The target is a bacterial peptidyl-prolyl cis-trans isomerase.

Target sequence: MPTTATINTPKGTIEIELFAEDCPETVGNWVKLAKDGFYDGLKFHRVIADFMIQGGCPLGTGTGDPGYKFDDEPSALAKKHTGPGILSMANAGPNTNGSQFFITHVACPWLDGKHGVFGKVTSGQNVVDTIAQGDTMDKVTINEG

Starting minibinder: MLEIYEEFNKFSREELENKRKEVVKYLKKKYPNGEEPDLYKVSAEDRRKFKEPIMVTFLLASR

All structures and effects on binding here are computed predictions, with no experimental measurements behind them.

The binder replacements L2V/F58R score below the starting sequence, which remains the parent sequence. In the parent, L2 rests on target P109, and F58, in helix 3, lies against target F51, W110 and L111. The variant has no reliable placement. Burying a charge among those nonpolar residues may be costly, but shortening L2 could also contribute.

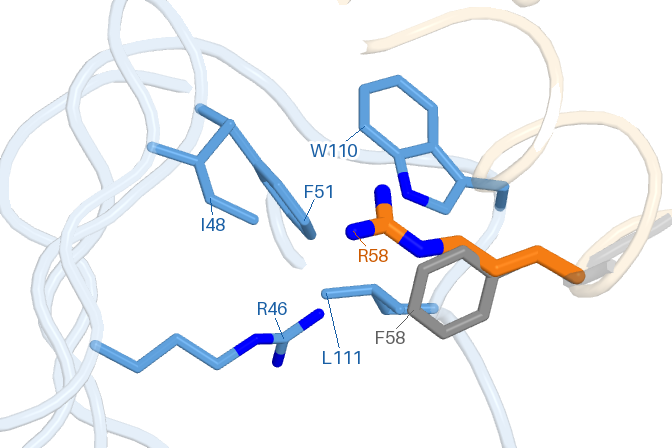
F58R overlaid on the parent's pose, with the old side chain gray, the new one orange and target R46, I48, F51, W110 and L111 blue. Here and below, any dashes link polar atoms that lie close in one sampled model; the text follows the consensus of the predictions, so the two can differ.

M55V/S62Y is a poorer predicted binder than the parent. Both sites are in helix 3, where M55 leans on target W110 and S62 grazes target K114. The new contacts are uncertain: valine may lack methionine's reach, or tyrosine may be too bulky.

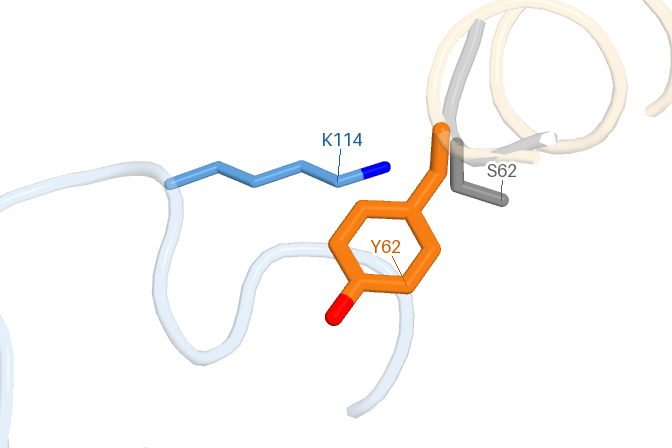
S62Y on the parent's pose, beside target K114.

With Y5E/I54T, the design scores below the parent. Y5, in helix 1, covers target P109 and W110, while I54, in helix 3, only brushes target R46 and I48. Both replacements add polarity at the expense of nonpolar surface, which may be why no convincing complex emerges.

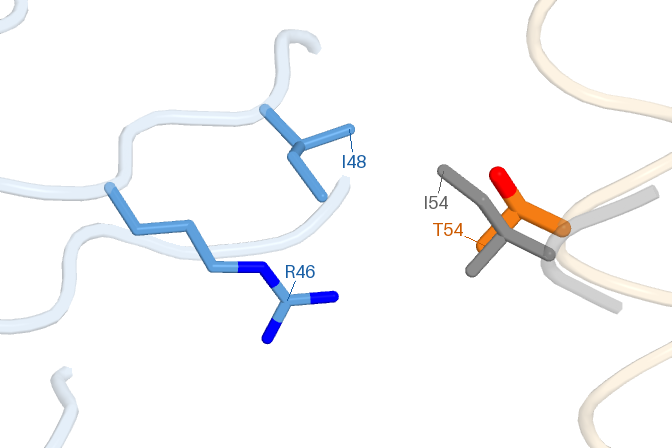
I54T superimposed on the parent, near target R46 and I48.

A61Y scores below the parent. The original alanine, near the end of helix 3, makes only glancing contact with target K114. A large ring may not fit here, though the variant's placement is too uncertain to show a clash.

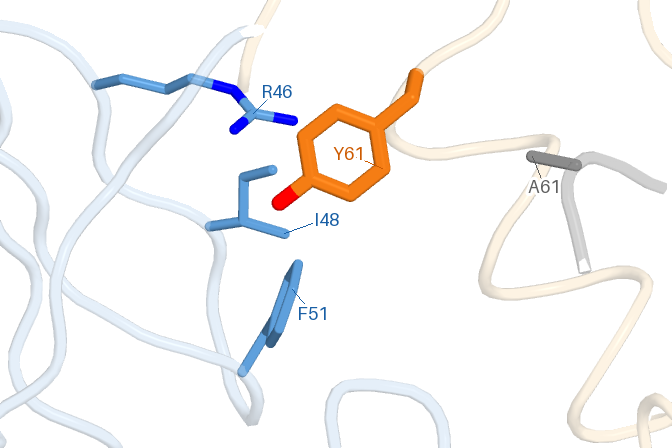
A61Y in the parent's pose, with target R46, I48 and F51.

L2Q/Y5F gives a poorer predicted binder. L2 and Y5 share target P109, and Y5 also reaches target W110. Glutamine makes one site polar, and phenylalanine removes the other's hydroxyl. The design does not dock reliably, and either change could be responsible.

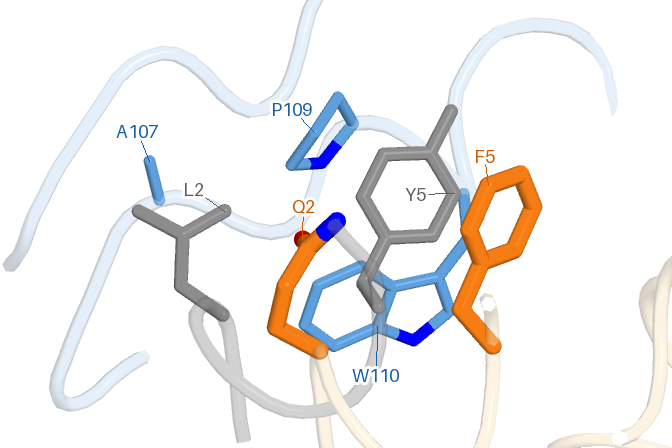
L2Q/Y5F with target A107, P109 and W110.

The M1F/L2Y design scores below the parent. M1, just ahead of helix 1, forms a backbone-to-backbone hydrogen bond with target D50 and nestles against target F51 and W110, while L2 meets target P109. Two rigid rings may fit less easily than these aliphatic chains, but their contacts cannot be assigned.

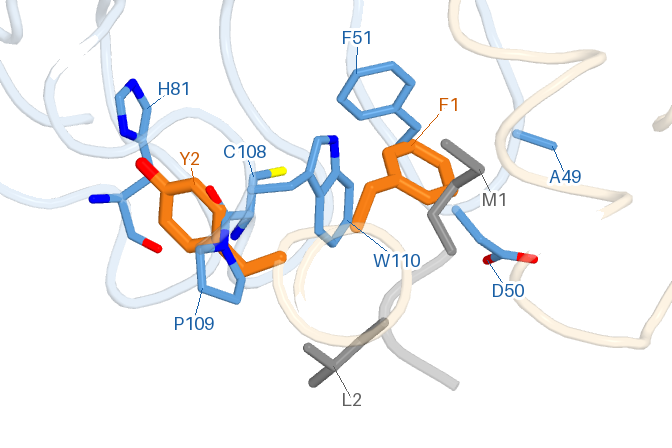
M1F/L2Y overlaid on the parent, with target residues including D50, F51, P109 and W110.

Y5W scores about level with the parent and is not carried forward. Tryptophan lies on target P109 and W110 just as tyrosine does. Aromatic faces pair well with proline and other rings, so either residue seems to serve, with no evident gain from the extra size.

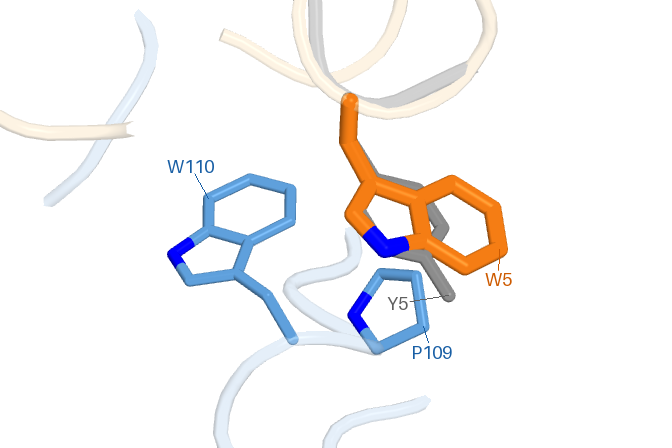
Y5W against target P109 and W110.

L2A is a poorer predicted binder, with no dependable binding geometry. This replacement isolates position 2, suggesting that a methyl group cannot stand in for the nonpolar surface leucine presents to target P109.

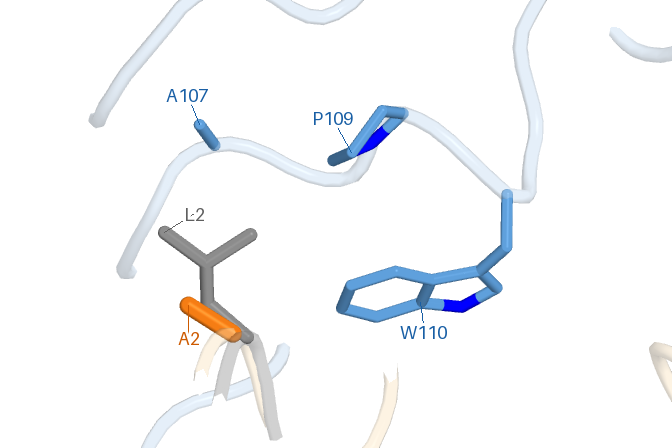
L2A on the parent's pose, with target A107, P109 and W110.

M1R scores below the parent. Arginine could in principle keep the backbone bond to target D50, so the likelier problem is a charged group where methionine meets target F51 and W110. There is no trustworthy complex to confirm this.

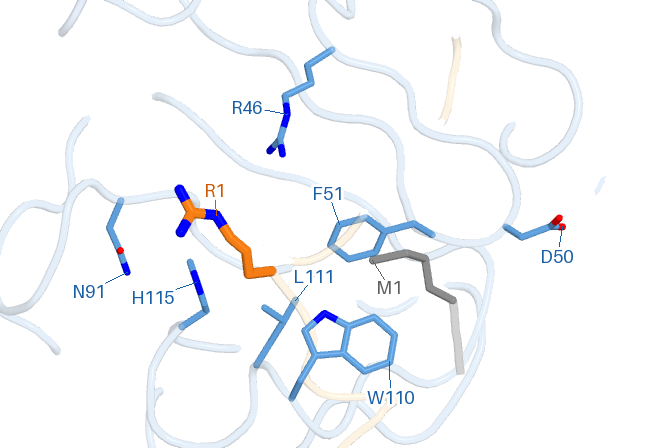
M1R superimposed on the parent, with target residues including R46, D50, F51 and W110.

F58K/S62E makes a poorer predicted binder. It gives up the ring that touches target F51, W110 and L111 and adds an acid near target K114. A salt bridge is conceivable, but the design cannot be placed well enough to show one.

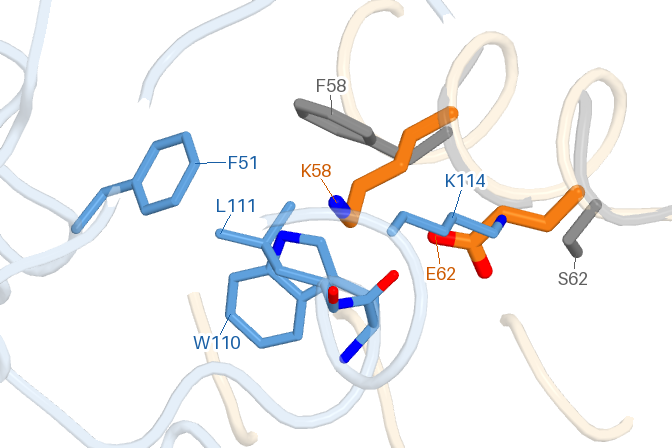
F58K/S62E in the parent's pose, with target F51, W110, L111 and K114.

The K51I/F58W design scores below the parent. Binder K51, in helix 3, touches target A49, hydrogen bonds to its backbone and forms a salt bridge with target D50. An isoleucine side chain can make neither polar interaction, and tryptophan may crowd the site F58 occupies. The binding mode is unresolved, as is each replacement's share of the loss.

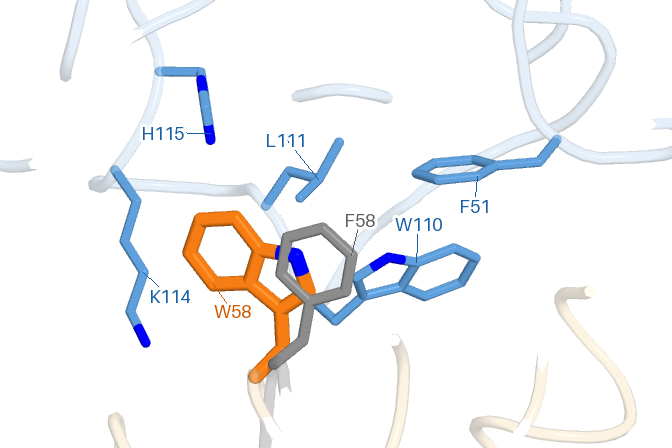
F58W with target F51, W110, L111, K114 and H115.

I54T/A61V is a poorer predicted binder and finds no clear position on the target. In the parent, I54 skims target R46 and I48, and A61 skims target K114, contacts too light to explain much. Both new residues are beta-branched and favor helices less than those they replace, which might unsettle helix 3.

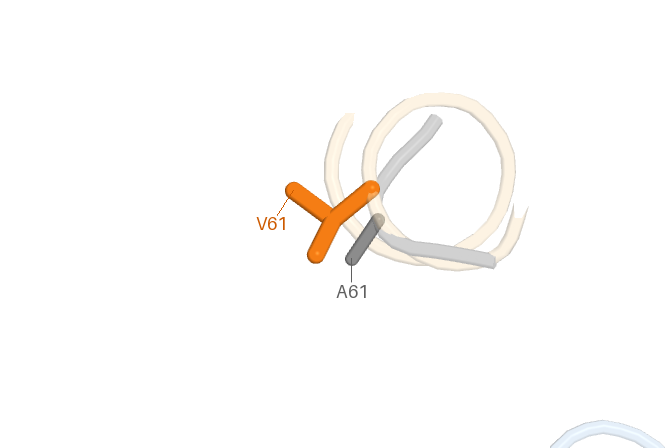
A61V on the parent's pose, with no target residue close enough to draw.

F58K alone scores below the parent, again without a reliable complex. Together with the earlier arginine and lysine designs, this suggests that a long, positive side chain suits the nonpolar patch of target F51, W110 and L111 poorly.

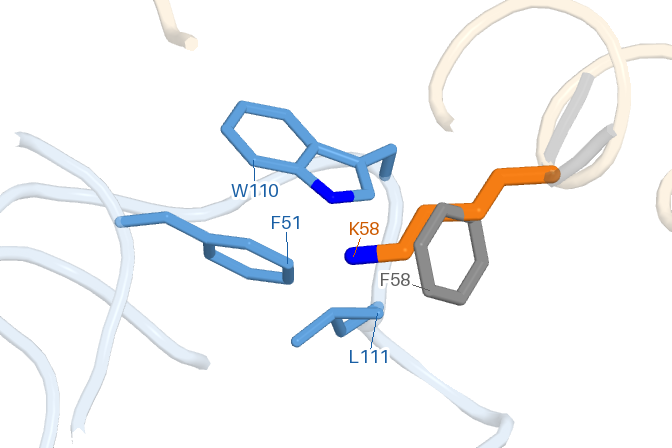
F58K overlaid on the parent, with target F51, W110 and L111.

F58A/S62D scores above the parent and becomes the new parent sequence. A58 gives up target F51 and L111 but keeps W110, and its backbone hydrogen bonds to target K114. D62 turns serine's faint contact with that lysine into a salt bridge, and binder K51 gains contact with target I48. A smaller residue at 58 may let helix 3 settle differently, though neither replacement is tested alone.

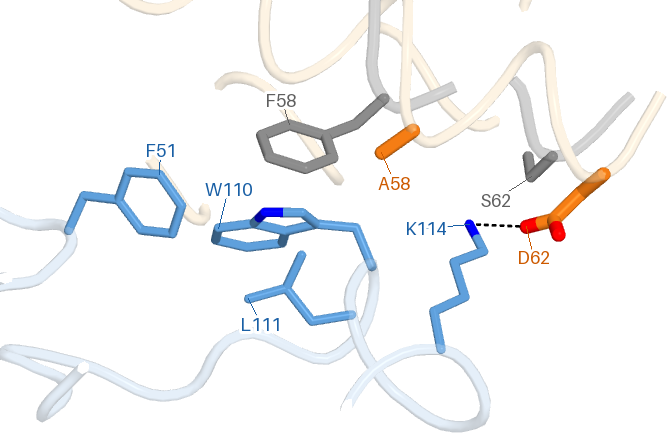
F58A/S62D with target F51, W110, L111 and K114.

L2K/I54V scores far below this parent, in which L2 lies on target P109 and W110 and I54 on target F51. The variant's contacts are uncertain. Adding charge at one nonpolar site while trimming another plausibly loosens both helices' hold.

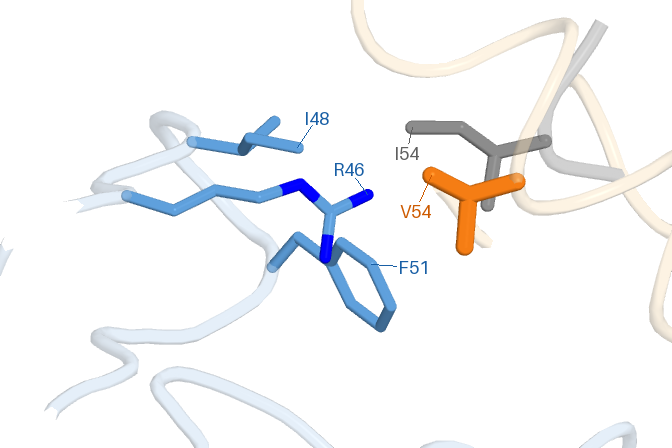
I54V with target R46, I48 and F51.

P53L is a far better predicted binder and is carried forward. Neither proline nor leucine at this helix 3 position keeps a steady contact with the target. The gains appear in a binder loop, where E36 forms a salt bridge with target R46 and Y40 meets target V47. The effect is presumably indirect: proline restricts the backbone and lacks an amide hydrogen, so replacing it may let helix and loop rearrange.

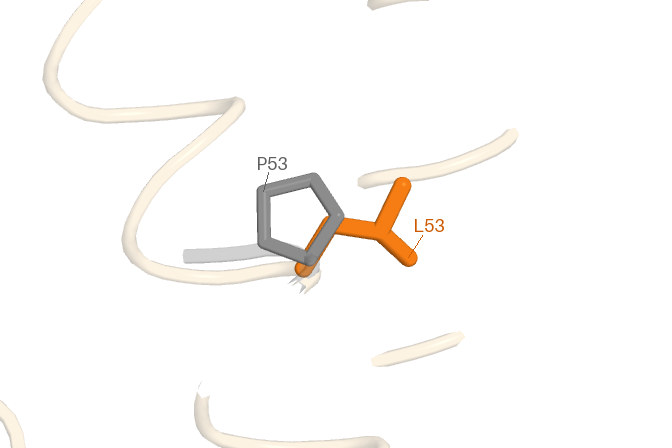
P53L, with no target residue near enough to draw.

I54T scores far below the updated parent. Threonine still touches target F51, as isoleucine does, but binder L2 loses contact with target A107. A smaller, more polar side chain probably covers the ring less well and may shift the binder as a whole.

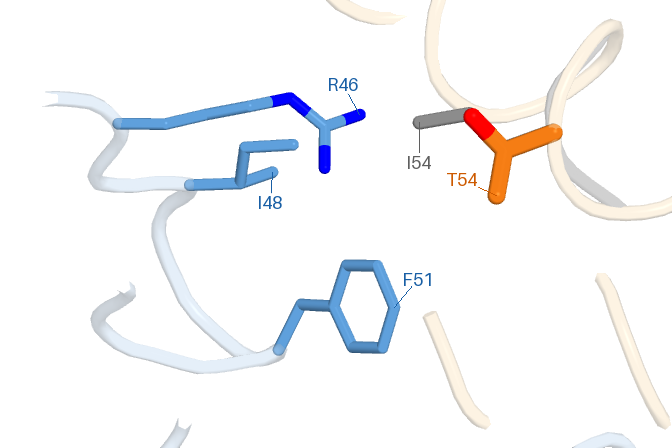
I54T beside target R46, I48 and F51.

L39I gives a far poorer predicted binder. This loop residue rests on target I48 before and after, so the contacts do not explain the drop. Moving the branch point closer to the backbone might alter the loop's shape.

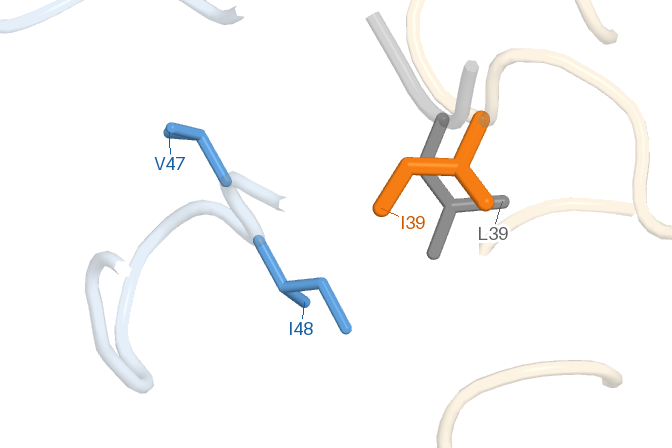
L39I with target V47 and I48.

Y40A/D62S scores above the parent and is kept. Alanine gives up the loop tyrosine's contacts with target V47 and A49. Restoring serine reduces the salt bridge with target K114 to a light touch, and binder A58 loses its hydrogen bond to that lysine. These losses do not account for the improvement. Perhaps the loop sits more comfortably without the ring, but the two effects cannot be separated.

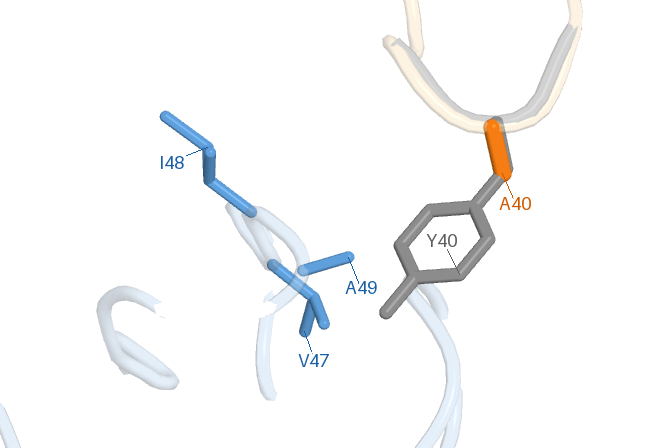
Y40A with target V47, I48 and A49.

The best design overall carries Y40A/P53L/F58A. It is a far better predicted binder than the start, and its interface is modelled with confidence.

Final sequence: MLEIYEEFNKFSREELENKRKEVVKYLKKKYPNGEEPDLAKVSAEDRRKFKELIMVTALLASR

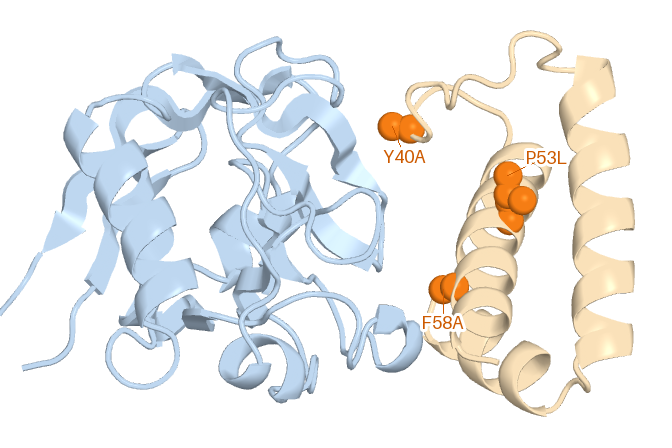
The whole final complex, with the target pale blue, the binder pale orange and side chains changed by Y40A/P53L/F58A as orange spheres.

The predictions favor a binder that covers target F51, P109 and W110 with well-fitted nonpolar side chains. At the binder's N-terminus, that means methionine at 1, with its backbone bonded to target D50; leucine at 2, against target V106, A107 and P109; and tyrosine or tryptophan at 5. In helix 3, I54 covers target F51, while M55 and A58 meet target W110. Alanine is enough at 58, and leucine is strongly favored over proline at 53 despite making no steady contact.

Around that patch, the favored design sets L39 on target I48, pairs E36 with target R46 and rests D38 against target Q133. Binder K51 lies along target I48 and bonds to the backbone of target A49, and the backbone of binder A61 bonds to target K114. Neither a ring at 40 nor an acid at 62 is required.

The predictions disfavor positive charge at binder positions 1 and 58, alanine at 2, threonine at 54, isoleucine at 39 and a bulky ring at 61. Shape appears to matter alongside hydrophobicity, so even conservative replacements deserve caution.